The target was a dynein light chain from Nesidiocoris tenuis, and the binder was a nanobody, numbered here sequentially along its chain.

Target sequence: MAPFCWVKFSDMSPEMQLDALSVALEGHQKFDSEMNLARHIKTRFDRKYRRFWHCTVGRDFGSYVSHVGKRFIYFHVDQYAILLFKSKSESRKESTNPIERVHHSGQT

Starting nanobody: QVQLVESGGGLVQAGGSLRLSCAASGSITFILSMGWYRQAPGKQRELVAAITSPTRTDYADSVKGRFTLSRDNAKNTVYLQMNSLKPEDTAVYYCNVRDLRDYWGQGTQVTVSS

The site comprised the target's N-terminal loop (Met1 to Pro3), the strand that follows (Phe4 to Trp6) and a helical face (Leu18, Leu21, Ser22 and Leu25). All structures and outcomes described here were computed rather than measured, and remain unverified predictions. Each variant was made from the running best and compared with it, and every replacement was in the binder.

Replacing phenylalanine 30 to methionine and isoleucine 31 to phenylalanine, both in CDR1, seemed to leave predicted affinity about where it was. The pose shifted, and Met30 kept the target's Cys5 and Leu25 but lost Pro3. Phe31, like isoleucine, lay against the target's Ala2 and Phe4 and formed backbone hydrogen bonds with Pro3 and Cys5. The starting design remained the running best.

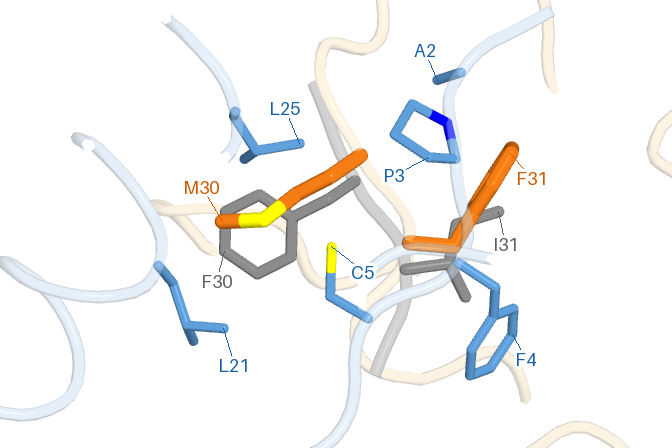
Phenylalanine 30 to methionine and isoleucine 31 to phenylalanine near Phe4, Cys5 and Leu25, with old side chains gray, new ones orange and target residues blue. In every panel, a dashed line is a polar contact in that particular model; the discussion ignores those that don't recur across predictions.

After isoleucine 28 to leucine in CDR1 and leucine 100 to phenylalanine in CDR3, the binder was predicted to bind more tightly. Leu28 preserved the contact with the target's Ala2, while Phe100 reached beyond Leu18 to Leu21. A broad ring plausibly covered these helical leucines better, although its effect was not isolated. Both replacements were carried forward.

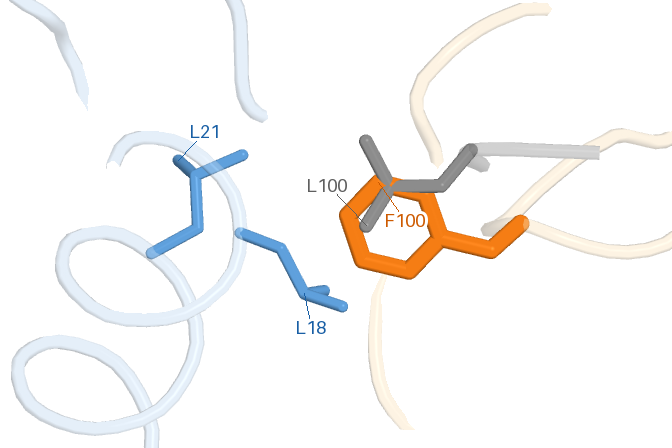
Leucine 100 to phenylalanine beside the target's Leu18 and Leu21.

Introducing threonine 29 to leucine and phenylalanine 100 to leucine gave looser predicted binding. Position 29 only grazed the target's Ala2, Pro3 and Leu25 with either side chain, whereas Leu100 gave up Leu21. This supported a role for the ring, and the variant was set aside.

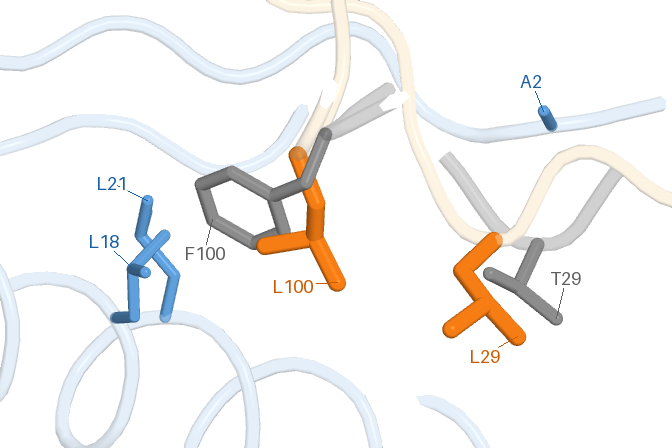
Phenylalanine 100 to leucine and threonine 29 to leucine, with the target's Ala2, Leu18 and Leu21.

The variant carrying phenylalanine 30 to tryptophan and isoleucine 31 to aspartate was expected to associate far less readily than the running best. It could not be placed reliably on the target, so its contacts were unknown. Tryptophan may have crowded the target's Cys5 and Leu25, or aspartate may have brought a charge against nonpolar Ala2 and Phe4.

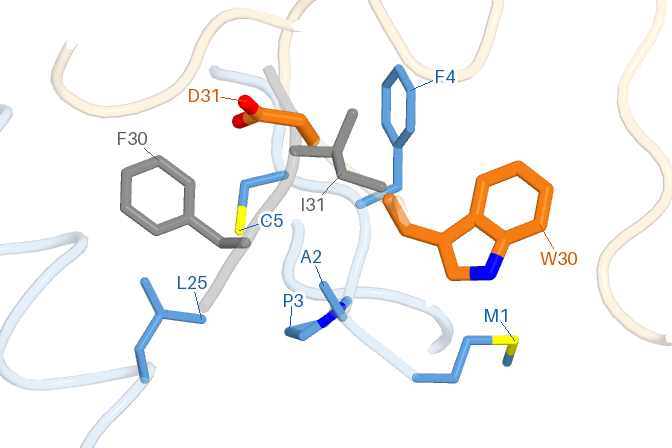
Phenylalanine 30 to tryptophan and isoleucine 31 to aspartate, laid onto the earlier pose near the target's Phe4, Cys5 and Leu25.

Leucine 32 to threonine in CDR1, with threonine 52 to proline in CDR2, appeared to leave modelled affinity essentially unchanged. Leu32 had rested on the target's Cys5, whereas the shorter threonine only brushed Phe4 and Cys5. Position 52 stayed at the margin of Phe4 and Trp6. The pair was tolerated but not adopted.

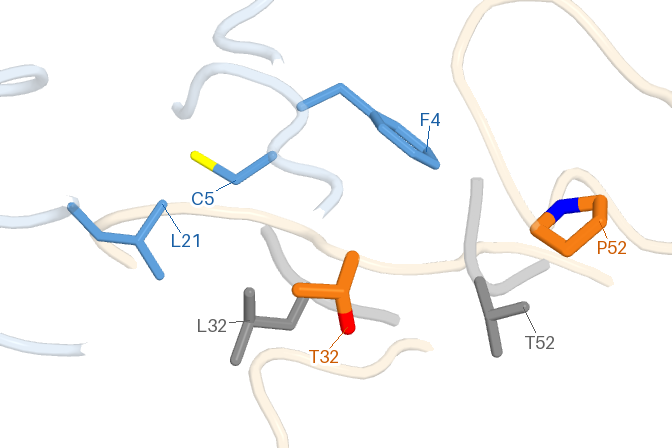
Leucine 32 to threonine and threonine 52 to proline near the target's Phe4 and Cys5.

Following threonine 29 to lysine and phenylalanine 30 to methionine, tighter binding was predicted. Lys29 remained peripheral, but Met30 added the target's Leu21 to Cys5 and Leu25, while the binder's Asn73 lost contact with Met1. Flexible, nonpolar methionine may have fitted between strand and helix better than a rigid ring, though lysine could also have contributed. This became the running best.

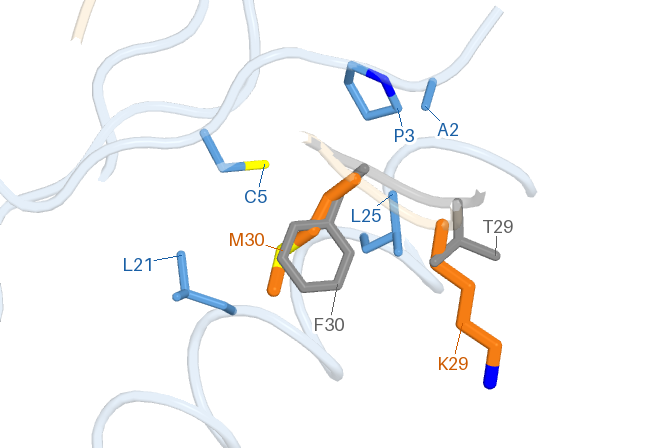
Phenylalanine 30 to methionine and threonine 29 to lysine, with the target's Cys5, Leu21 and Leu25.

When leucine 32 to arginine and proline 54 to alanine were introduced, predicted binding loosened. Arg32 exchanged a firm contact with the target's Cys5 for glancing ones with Phe4, Cys5, Leu18 and Leu21, none of which could balance its charge. In CDR2, Ala54 kept Trp6 but lost Phe4. Either change could have explained the decline.

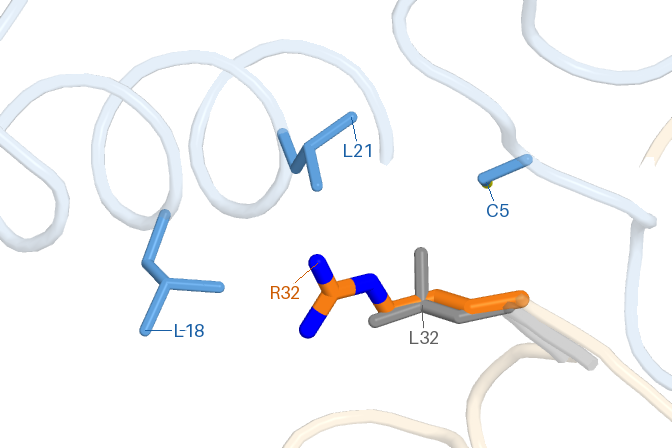
Leucine 32 to arginine near the target's Cys5, Leu18 and Leu21.

With isoleucine 31 to leucine and threonine 52 to isoleucine, the modelled variant associated far less readily than the running best. Leu31 retained its backbone hydrogen bonds and the target's Phe4 but lost Ala2, and position 52 remained marginal. Side-chain shape at position 31 may have mattered, but these modest differences did not explain so large a fall.

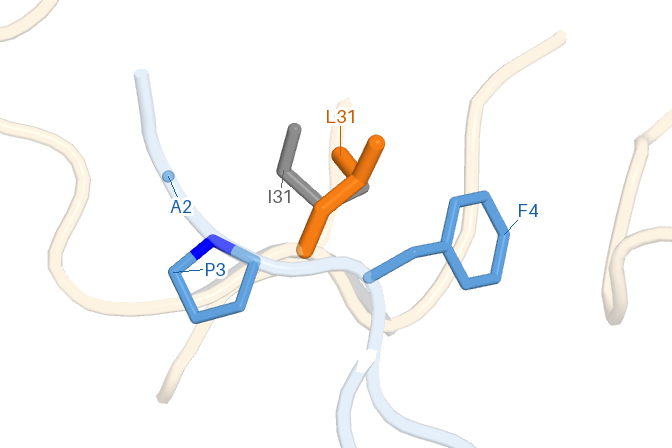
Isoleucine 31 to leucine beside the target's Ala2, Pro3 and Phe4.

Leucine 28 to methionine and methionine 30 to tyrosine seemed to leave predicted affinity much lower. Met28 settled against the target's Ala2, which Leu28 by then only skimmed, but Tyr30 lost Leu21 while keeping Cys5 and Leu25. A stiff ring tipped with a polar hydroxyl may have suited this greasy patch poorly.

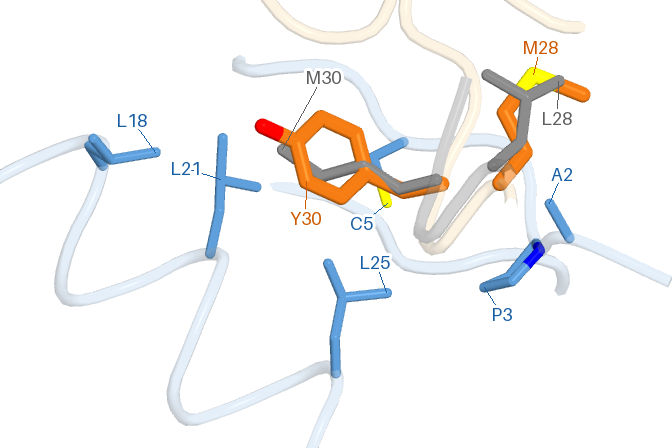
Methionine 30 to tyrosine and leucine 28 to methionine, with the target's Ala2, Cys5, Leu21 and Leu25.

After lysine 29 to valine and proline 54 to isoleucine, the binder was expected to bind far more loosely. No dependable arrangement of the complex emerged. Lys29 had been peripheral whereas Pro54 had rested on the target's Phe4 and Trp6, so the loss of proline's compact, loop-constraining ring was the likelier cause.

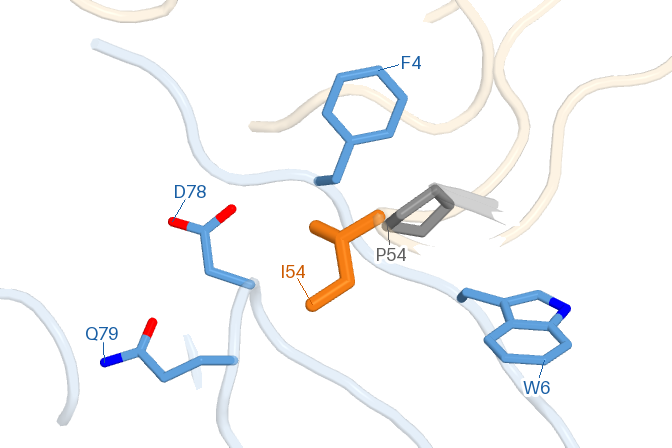
Proline 54 to isoleucine near the target's Phe4 and Trp6.

Introducing isoleucine 31 to phenylalanine and aspartate 99 to glycine produced much tighter predicted binding. Phe31 added the target's Pro3 to Ala2 and Phe4 and preserved the backbone hydrogen bonds. Position 99 made no lasting contact before or after, but the neighbouring Phe100 gained Leu25, while Met30 lost Leu21. Glycine may have let CDR3 settle against the helix. Since Phe31 had brought no gain when paired with Met30 in the starting design, any benefit from it probably depended on context. Both replacements were carried forward.

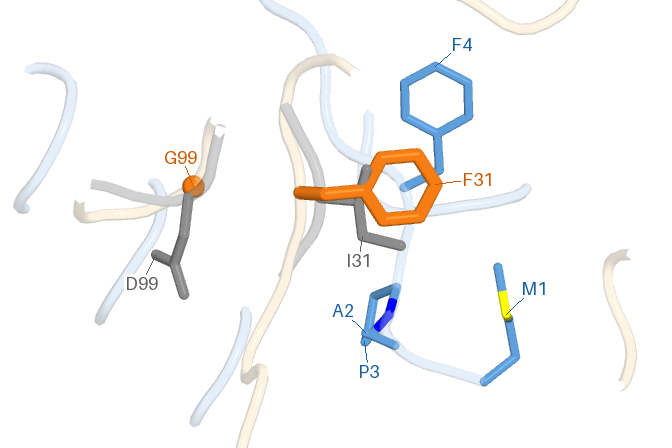
Isoleucine 31 to phenylalanine and aspartate 99 to glycine, with the target's Ala2, Pro3 and Phe4.

The variant with threonine 52 to serine and phenylalanine 100 to valine was predicted to associate far less readily than the running best. Ser52 was as marginal as threonine. Phe100, however, had covered the target's Leu18, Ser22 and Leu25, and Val100 held no stable contact, presumably because it was too short to reach the helix.

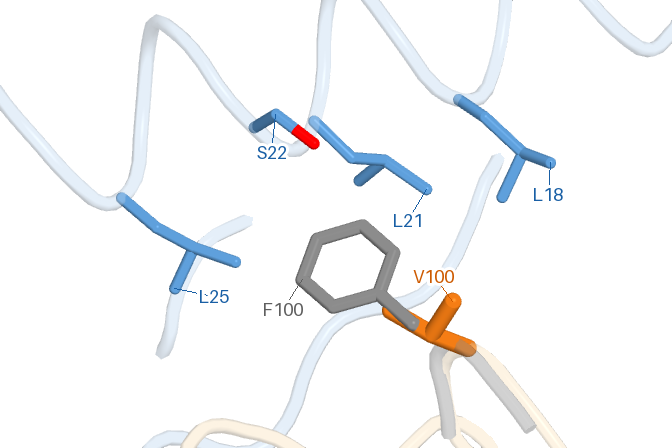
Phenylalanine 100 to valine, with the target's Leu18, Ser22 and Leu25.

Leucine 32 to valine and proline 54 to leucine appeared to reduce modelled affinity sharply. Val32 still met the target's Cys5. Leu54 kept Phe4 but traded Trp6 for Asp78, a charged partner for a nonpolar side chain. This again suggested that proline best fitted the target's aromatic pair.

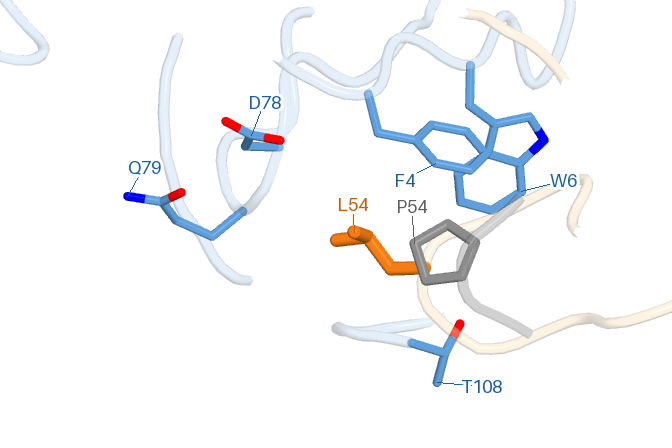
Proline 54 to leucine near the target's Phe4, Trp6 and Asp78.

After phenylalanine 31 to glutamate and isoleucine 51 to proline, binding was predicted to be far looser. The model yielded no trustworthy placement. Both original residues had lain against the target's Phe4, so the pair removed much of its nonpolar cover. Glutamate also added a charge, and proline may have distorted the base of CDR2.

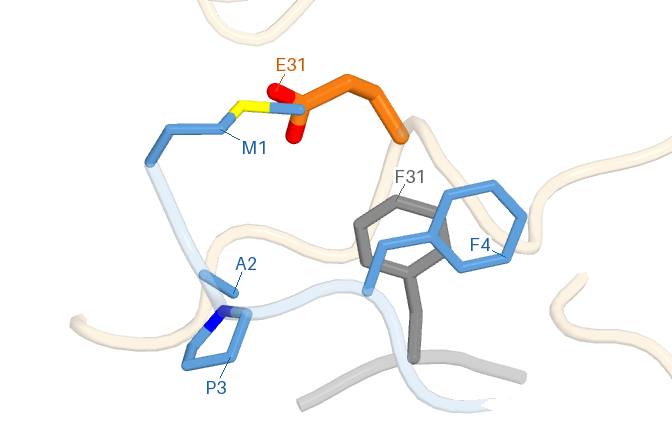
Phenylalanine 31 to glutamate, laid onto the earlier pose beside the target's Ala2, Pro3 and Phe4.

When phenylalanine 31 to tryptophan and phenylalanine 100 to tryptophan were introduced, predicted binding became much looser. Trp31 gained a hydrogen bond to the backbone of the target's Ala2 but no longer lay against Pro3, and Trp100 lost Ser22. The binder's Asn73 regained Met1. The larger rings apparently fitted less well overall, despite the new interactions.

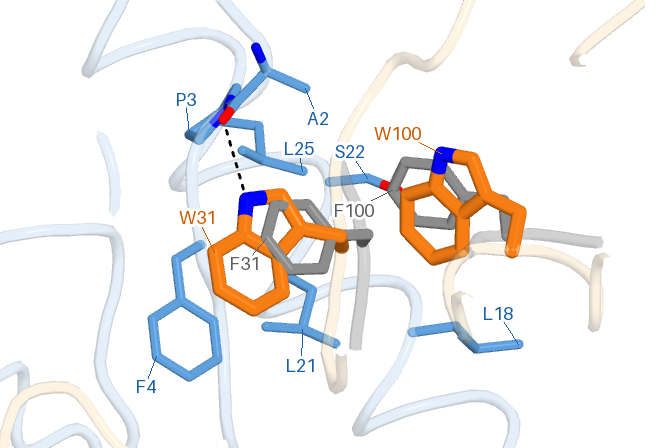
Phenylalanine 31 and phenylalanine 100 to tryptophan, with the target's Ala2, Pro3, Leu18 and Ser22.

Reverting methionine 30 to phenylalanine and phenylalanine 31 to isoleucine gave a variant expected to associate far less readily than the running best. Phe30 kept the target's Cys5 and Leu25, but Ile31 no longer had side-chain contact with Pro3. Elsewhere, Pro54 lost Phe4, and Phe100 lost Ser22 and Leu25. The CDR1 pair therefore seemed to help seat the other loops, an effect that Gly99 could not sustain without it.

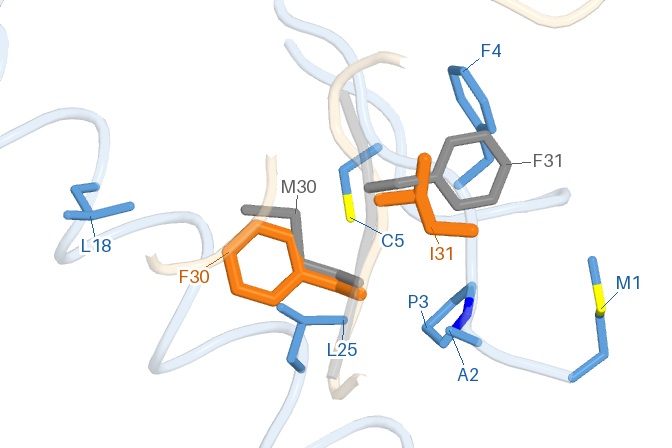
Phenylalanine 31 to isoleucine and methionine 30 to phenylalanine, with the target's Pro3, Phe4, Cys5 and Leu25.

The best design overall carried Leu28, Lys29, Met30, Phe31, Gly99 and Phe100. It was predicted to bind far better than the starting nanobody, through a confidently modelled interface in which framework Asn76 also met the target's Met1 and hydrogen-bonded to the backbone of Ala2.

Final nanobody: QVQLVESGGGLVQAGGSLRLSCAASGSLKMFLSMGWYRQAPGKQRELVAAITSPTRTDYADSVKGRFTLSRDNAKNTVYLQMNSLKPEDTAVYYCNVRGFRDYWGQGTQVTVSS

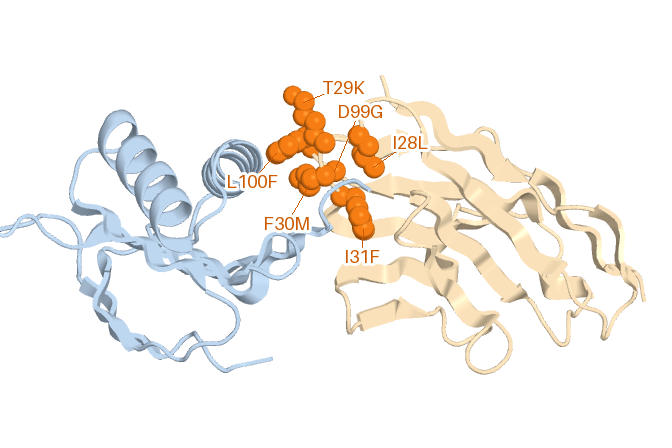
The whole final complex, with the target pale blue, the binder pale orange and side chains differing from the start as orange spheres.

Taken together, the predictions favored well-fitted nonpolar side chains around a backbone pairing between binder position 31 and the target's Pro3 and Cys5. They favored phenylalanine at 31 over the target's Ala2 to Phe4, together with methionine at 30 against Cys5 and Leu25, and phenylalanine at 100 across the helix, preceded by glycine. Isoleucine at 51 and proline at 54 covered the target's Phe4, with proline and Ser53 also meeting Trp6. Leucines at 28 and 32 supplied supporting contacts, while positions 29 and 52 stayed peripheral. Because the replacements came in pairs, these preferences remained inferences. The predictions argued against charges at 31 or 32, large rings at 30, tryptophan at 31 or 100, smaller aliphatic residues at 100, introducing proline at 51 and giving up proline at 54.